The target was a chemotaxis phosphatase CheX-like domain-containing protein from Thermodesulfobacteriota.

Target sequence: MDLDLQKQIIDSTQAVFDTMLMMPLTPGMSLAEKVYEFKNSISGMLGFAGEIQGMLTIHCPQEVAFAITSALLGMDVDEVDADVKDTVGEMANMILGGIKDGFTEHGVEINLAVPTVLAGRSYRVSGMDDASWTTVPFYLDEGELLVELKLKAPK

Starting minibinder sequence: MILKFKVEDEEFEEALEEFEEEYDLDIDFSDGGSPSLSADEHDVEAPVLGNAAIFKIAGFYLVVVGDEVFLVDEDDEDDVEEVLEYVEEKLQ

In silico complex, binder last:
């Protein structure tokens, strides 16, 4: 598959933040090493299948998740609750939706699952260890979030 | 042993509450069976595979596929393999 996954992640994530949140967002370079451990964070995880199988994950420090939730709902947010968790899950859904559109333009069709959300003071996120992966950091005033795309290796 | 539940089952709610209390977890399920997990002071591995969520917590795998939930001791290797093969089959 001849897709520039870094570009797909950046384009989709930027579009979501520009159109839905109106928040400044600066992409960084793709990471050279996987990040597995997260503290005081919320992670949205969304699997997909079809012509290719994979997983999209967004990892937000809680302060970033609060800022996103506040922007989306128009209210102050200062604790992890159902609204924050739902917002992070919906972010994963919107970002992968944009990536799906890019896949479709290259002749690849996928179907999205529903998001799952993990929040906590200390946790690890792993899975699909044999998959190719691309992780792009994005910088905001409130902190750094990561968007990770894993694609299952072709046989 | 594989413990299998449906998300809406009363037996699952009771089992989940006991699990949550023993390990200090906060696990919520949406109407579609998607889990949200809050874990303090525990290492949680949350591998997600396609349309399934797989959490490894406190020596157990908590596996959610649609509205089906499996709880499997990680040390029961044959049972773990069986559930993971089922997940893989459902994704195809």
């Amino acid at each position: 598959m001849d897709l520039d996954l870094q570009k797909q992640i950046i384009d989709s994530t930027q579009a979501v933040f520009d159109t839905m949140l109106m928040m400044p967002l600066t992409p960084g370079m793709s990471l050279a090493e996987k990040v597995y451990e997260f503290k005081n964070s919320i992670s949205g995880m969304l699997g997909f299948a079809g012509e290719i199988q994979g997983m999209l994950t967004i990892h937000c420090p809680q302060e970033v998740a609060f800022a996103i939730t506040s922007a989306l709902l128009g209210m102050d947010v200062d604790e992890v609750d159902a609204d924050v968790k739902d917002t992070v899950g919906e972010m994963a859904n919107m970002i992968l939706g944009g990536i799906k559109d890019g896949f479709t333009e290259h002749g690849v069709e996928i179907n999205l699952a529903v998001p799952t959300v993990l929040a906590g003071r200390s946790y690890r996120v792993s899975g699909m260890d044999d998959a190719s992966w691309t992780t792009v950091p994005f910088y905001l005033d409130e902190g750094e979030l990561l968007v990770e795309l894993k694609l299952k290796a072709p046989k | 042993m594989i413990l299998k539940f449906k998300v809406e089952d009363e037996e699952f709610e009771e089992a989940l509450e006991e699990f949550e209390e023993e390990y200090d977890l906060d696990i919520d399920f949406s109407d579609g069976g998607s889990p949200s997990l809050s874990a303090d002071e525990h290492d949680v591995e949350a591998p997600v595979l396609g349309n399934a969520a797989i959490f490894k917590i406190a020596g157990f795998y908590l596996v959610v596929v649609g509205d089906e939930v499996f709880l499997v001791d990680e040390d029961d290797e044959d049972d773990v393999e069986e559930v993971l093969e089922y997940v893989e089959e459902k994704l195809q």

All structures and binding effects here were computed, and would need experiments to confirm them.

The first round changed the binder's glutamate 41 to tryptophan, valine 44 to methionine and glutamate 45 to arginine. What followed for predicted binding was impairment. Position 41 lay in a loop and the others in strand 4. Neither the starting design nor the variant could be placed reliably on the target, so contacts offered no explanation. The starting design remained the running best.

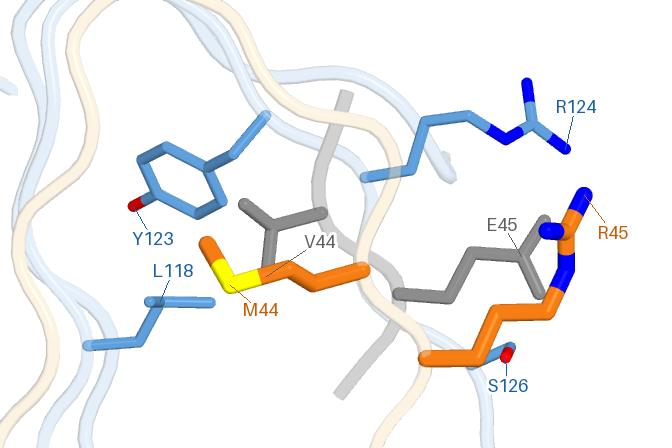
Binder valine 44 to methionine and glutamate 45 to arginine, with old side chains gray, new ones orange, and target Leu118, Tyr123, Arg124 and Ser126 blue. The close-ups each come from a single predicted structure, whose polar contacts are dashed; only those that persist from model to model count as bonds in the text.

The second round changed proline 47 to glutamate in the binder's strand 4, giving a variant expected to bind more tightly than the running best. The binder now had a credible placement, with Glu47 against target Ser126 and Gly127. Proline lacks an amide hydrogen and restricts the backbone, so its removal may have let the strand take a shape better suited to the target. Glu47 was carried forward.

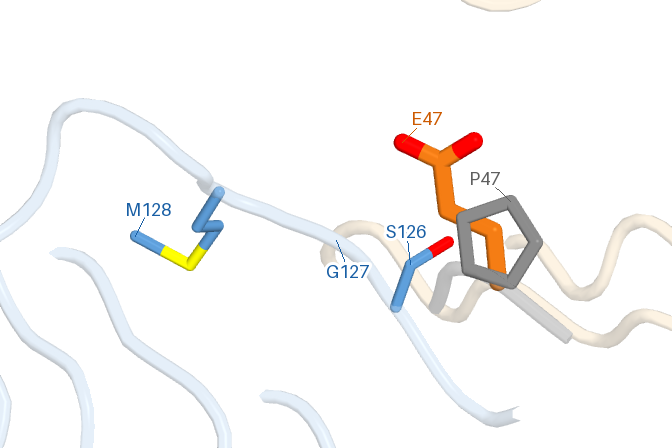
Binder proline 47 to glutamate, with target Ser126, Gly127 and Met128.

With glutamate 47 to glutamine applied in the third round, binding was predicted to be maintained. The binder's Gln47 rested against target Ser126 and Gly127 just as glutamate had. The negative charge therefore seemed dispensable, which suggested that losing proline had been the useful part of the previous edit. The running best kept Glu47.

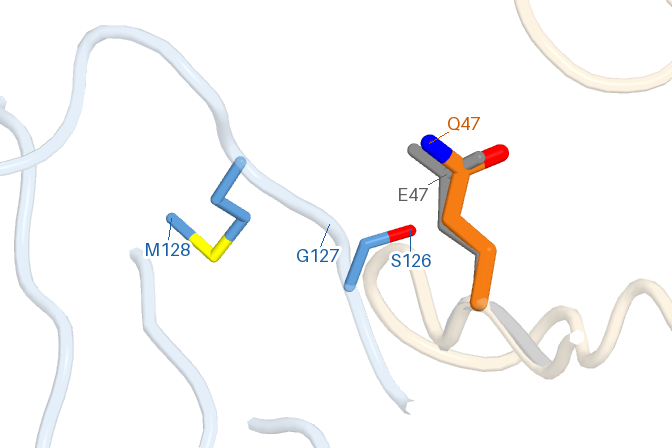
Binder glutamate 47 to glutamine, beside target Ser126, Gly127 and Met128.

The fourth round combined histidine 42 to threonine, glutamate 45 to proline and asparagine 51 to methionine. The predicted outcome was a loss of affinity. The binder's loop residues His42 and Asn51 had grazed target Ser122 and Ala113, respectively, while its Glu45 had lain against target Arg124. The variant had no dependable placement and was discarded. A proline in strand 4 was a plausible cause, although its effect could not be separated from the other edits.

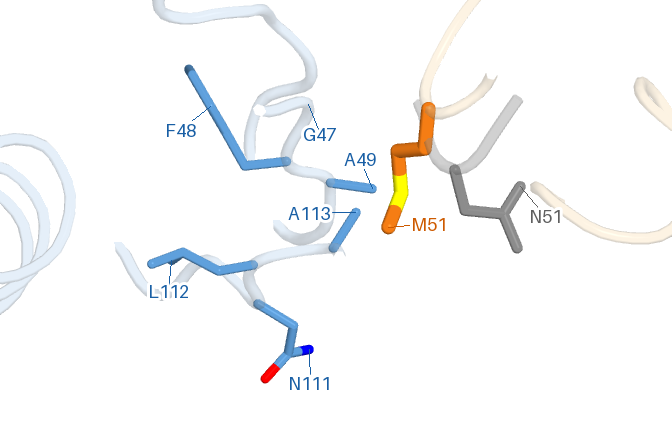
Binder asparagine 51 to methionine, with target residues including Phe48, Leu112 and Ala113.

In the fifth round, proline 35 to threonine and alanine 53 to isoleucine amounted to a neutral change in computed binding. In binder strand 3, Pro35 had touched target Thr116 and formed a backbone hydrogen bond with target Val117. Threonine kept that bond and added one to target Pro115, but gave up the Thr116 contact. In binder strand 5, Ile53 met Thr116 as alanine had. Gains and losses here and nearby apparently balanced, and neither edit was kept.

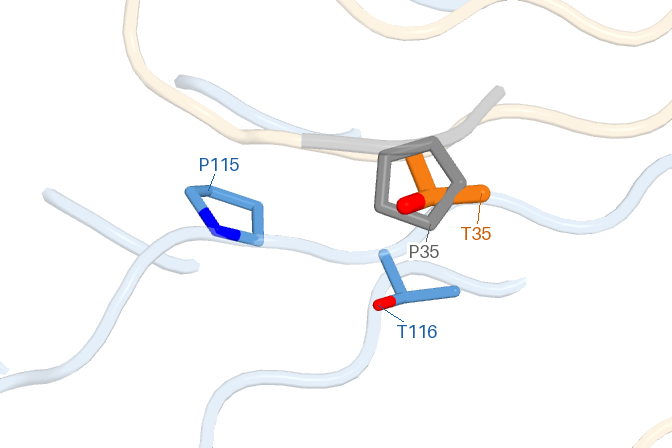
Binder proline 35 to threonine, with target Pro115 and Thr116.

On changing phenylalanine 19 to leucine and valine 48 to methionine in the sixth round, modelled binding improved. Binder position 19, in helix 1, made no lasting target contact with either side chain. In strand 4, Met48 covered the same target patch as valine, comprising Met45, Met55 and Thr116, and its longer, flexible side chain may have fitted that largely nonpolar surface more closely. Backbone hydrogen bonds also appeared from binder Met48 to target Ser126 and from binder Val44 to target Ser122, though some neighboring packing was lost. Both edits were carried forward, their shares unresolved by this round.

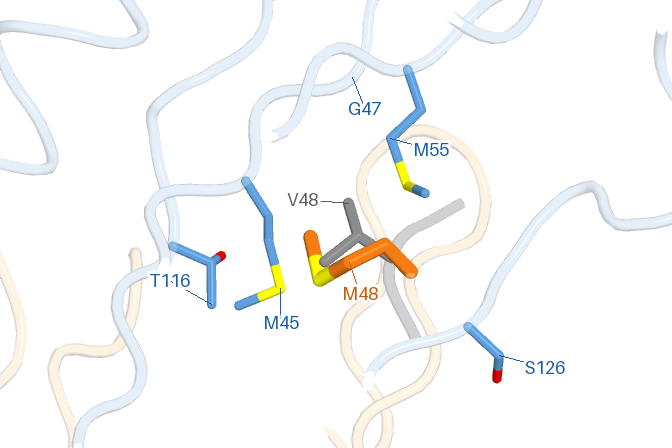
Binder valine 48 to methionine, with target Met45, Met55, Thr116 and Ser126.

The seventh round changed the binder's leucine 37 to tyrosine, and a large predicted impairment followed. Leu37, in strand 3, had paired its backbone with target Val117 and Ala119 while leaning on target Leu118. With tyrosine, the binder no longer docked convincingly. The larger, rigid ring and its hydroxyl probably could not be accommodated where the strands met. Leu37 stayed.

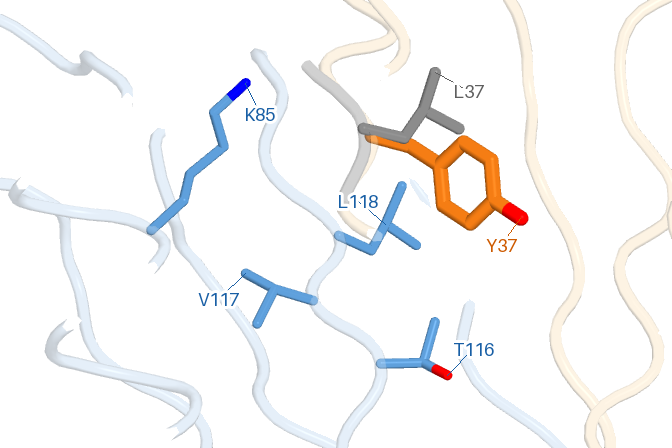
Binder leucine 37 to tyrosine, with target Lys85, Thr116, Val117 and Leu118.

The eighth round's variant, alanine 39 to leucine in binder strand 3, was expected to bind more weakly than the running best. Leucine kept alanine's backbone hydrogen bond with target Ala119, added one with target Arg121, and reached target Leu118 and Tyr123. However, the binder shifted. Its adjoining loop gained contacts, but its Val44, Ala46 and Met48 lost their backbone bonds to target Ser122, Arg124 and Ser126. Making room for leucine apparently cost more along strand 4 than it returned locally, and the edit was dropped.

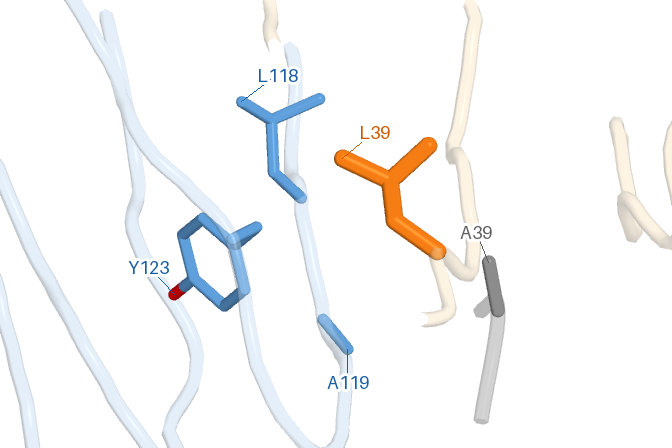
Binder alanine 39 to leucine, with target Leu118, Ala119 and Tyr123.

With alanine 39 to serine applied in the ninth round, predicted binding was enhanced. The binder's Ser39 also extended backbone pairing from target Ala119 to Arg121, but left the strand 4 bonds intact. Packing along strand 3 rearranged, with binder Ser36 meeting target Val117 and binder Ser38 meeting target Ala119. A small side chain seemed to allow longer pairing without the displacement seen with leucine. Ser39 joined the running best.

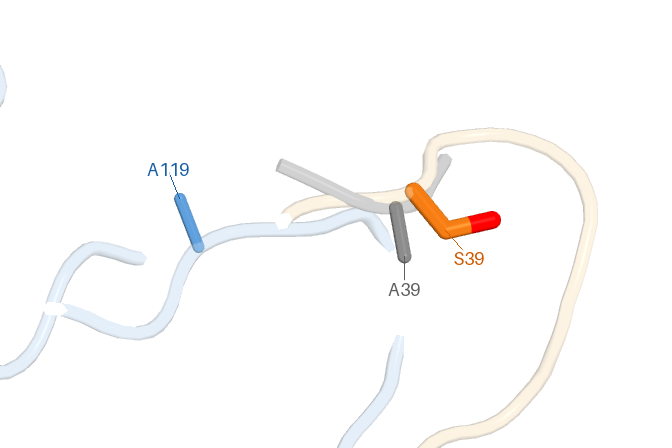
Binder alanine 39 to serine, beside target Ala119.

For aspartate 40 to glutamate in the tenth round, the predicted outcome was no change in affinity. This binder loop residue hydrogen-bonded to target Arg121 through its backbone both before and after, so a longer acidic side chain apparently had nothing to add. Asp40 was retained.

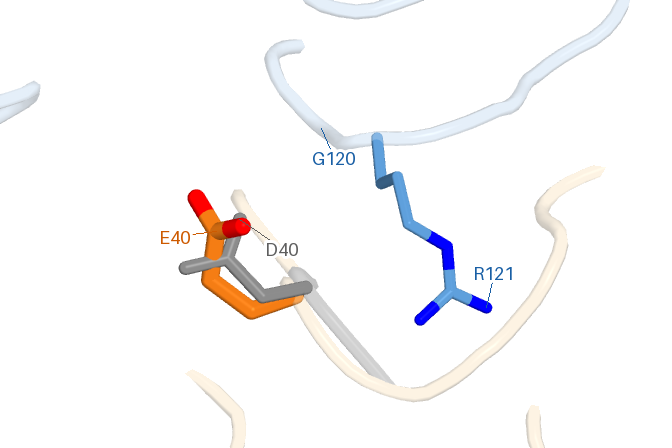
Binder aspartate 40 to glutamate, with target Gly120 and Arg121.

In the eleventh round, serine 38 to threonine, alanine 46 to leucine and leucine 49 to lysine added up to a large predicted improvement. In binder strand 3, Thr38 preserved serine's hydrogen bond to target Lys85 and its contact with target Ala119, and its branched side chain was of a kind that favors strands. In binder strand 4, Leu46 kept alanine's backbone bonds with target Arg124 and Ser126 and newly reached target Leu118, plausibly burying more nonpolar surface. The binder's Leu49 had only brushed target Gly127 and Met128, and Lys49 made no persistent contact. No single edit could be credited, and all three were carried forward.

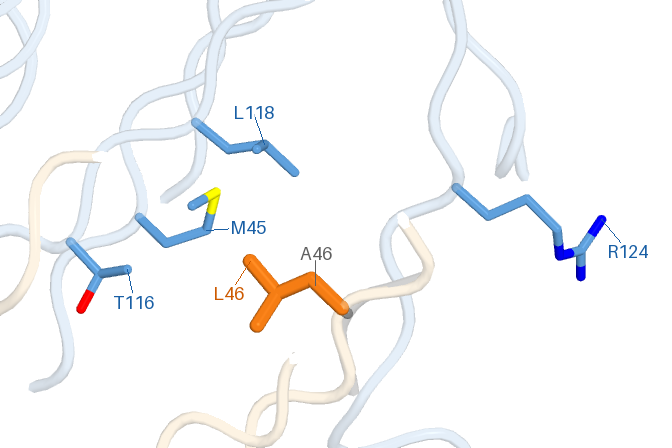
Binder alanine 46 to leucine, with target Met45, Thr116, Leu118 and Arg124.

When the twelfth round changed phenylalanine 60 to tyrosine, aspartate 75 to glutamate and leucine 84 to tyrosine, computed binding suffered greatly. These binder positions, in strand 6, a loop and helix 2, had no sustained contact with the target before or after. Salt bridges even appeared from binder Asp26 and Asp28 to target Lys85, so the contacts did not explain the loss. The tyrosines may have disturbed the binder's own fold. None of the edits was kept.

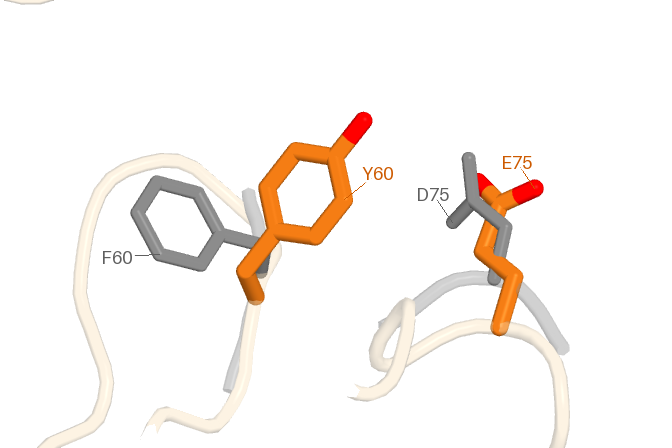
Close-up of binder phenylalanine 60 to tyrosine and aspartate 75 to glutamate.

The thirteenth round changed the binder's aspartate 40 to valine, with no net effect on predicted binding. The backbone hydrogen bond to target Arg121 survived the switch to a nonpolar side chain, suggesting that charge mattered little here despite the nearby arginine. Asp40 again stayed.

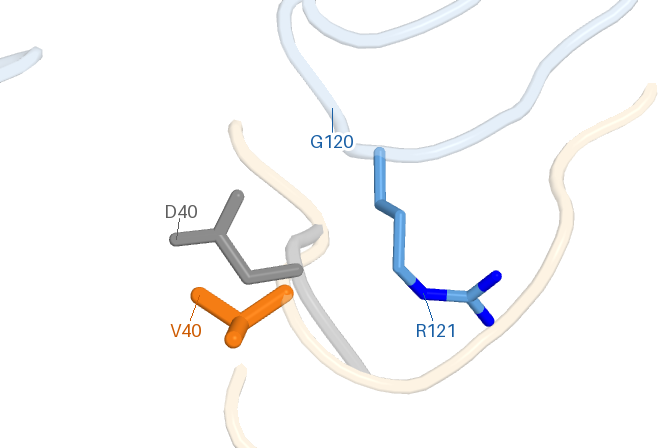
Binder aspartate 40 to valine, with target Gly120 and Arg121.

The fourteenth round's variant, glutamate 85 to aspartate, was expected to bind about as tightly as the running best. The edit shortened a side chain in the binder's helix 2 while preserving its charge, and neither version consistently engaged the target. It was not adopted.

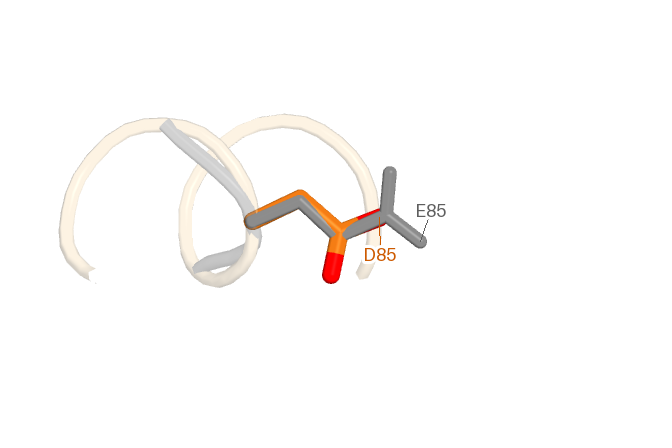
Close-up of binder glutamate 85 to aspartate.

With methionine 48 to valine applied in the fifteenth round, predicted binding was sharply reduced. The binder's Val48 still touched target Met45 and Met55 and kept the backbone bond with target Ser126, but no longer reached target Thr116. This reversal isolated one edit from the sixth round and pointed to the methionine side chain as important. Since valine had touched Thr116 in an earlier design, methionine's advantage probably lay in filling the whole patch more fully. Met48 was retained.

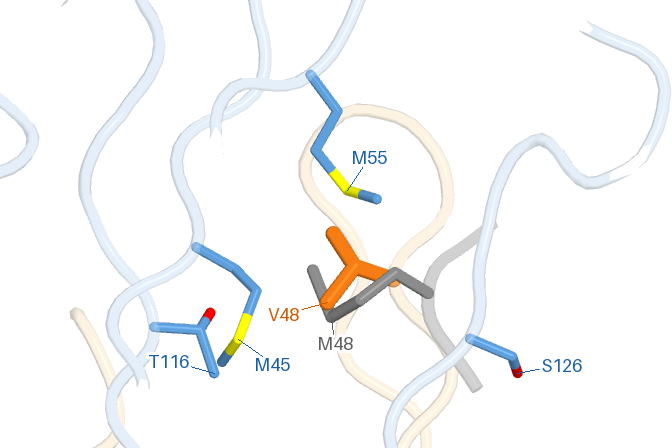
Binder methionine 48 to valine, with target Met45, Met55, Thr116 and Ser126.

In the sixteenth round, aspartate 78 to glutamate was a neutral change for modelled binding. Both acidic side chains, in the binder's helix 2, lacked any stable contact with the target, and the running best stood.

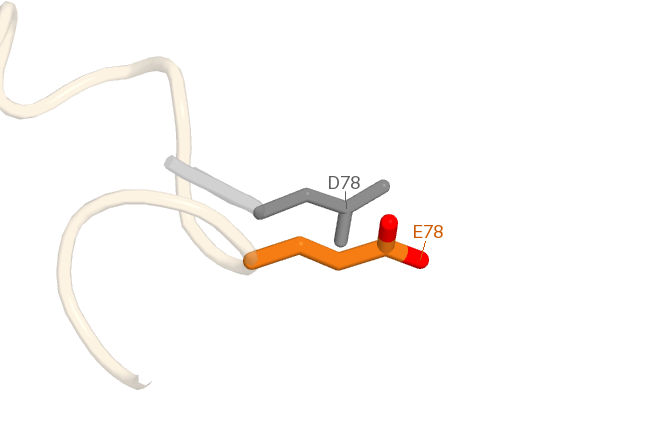
Close-up of binder aspartate 78 to glutamate.

The best design overall came from the eleventh round. It differed from the start by Leu19, Thr38, Ser39, Leu46, Glu47, Met48 and Lys49, had a confidently modelled interface, and was predicted to bind far better.

Final sequence: MILKFKVEDEEFEEALEELEEEYDLDIDFSDGGSPSLTSDEHDVELEMKGNAAIFKIAGFYLVVVGDEVFLVDEDDEDDVEEVLEYVEEKLQ

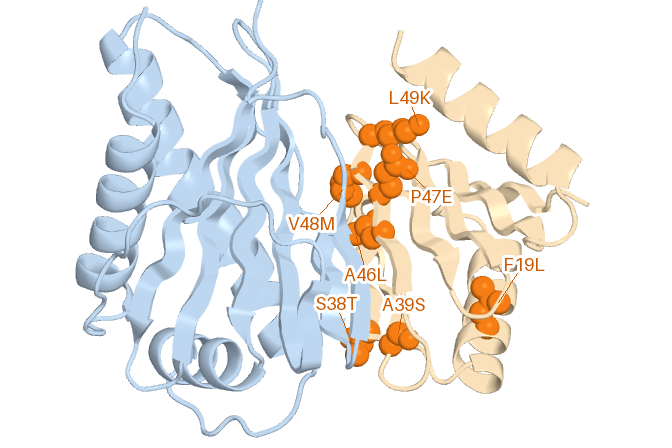
The final complex, with the target pale blue, the binder pale orange and the side chains that differ from the start as orange spheres.

For this target, the predictions favored a binder that paired its backbone with the stretch from target Val117 to Ser126. Binder Pro35, Leu37 and Ser39 in strand 3 bonded along target Val117, Ala119 and Arg121, while binder Val44, Leu46 and Met48 in strand 4 bonded along target Ser122, Arg124 and Ser126. The favored side chains were nonpolar and closely fitted: leucine at binder positions 37 and 46 and valine at 44 around target Leu118, and methionine at 48 over target Met45, Met55 and Thr116. Binder position 39 did best with a small serine, position 38 offered a hydroxyl to target Lys85, and position 47 accepted glutamate or glutamine. Position 40, which bonded through its backbone, tolerated acidic and nonpolar residues alike.

The predictions disfavored tyrosine at binder position 37, bulky leucine at 39, short valine at 48 and, by inference, proline in strand 4. They also counselled caution with bulky edits away from the interface. Added packing was favored where it left the backbone pairing of both strands in place.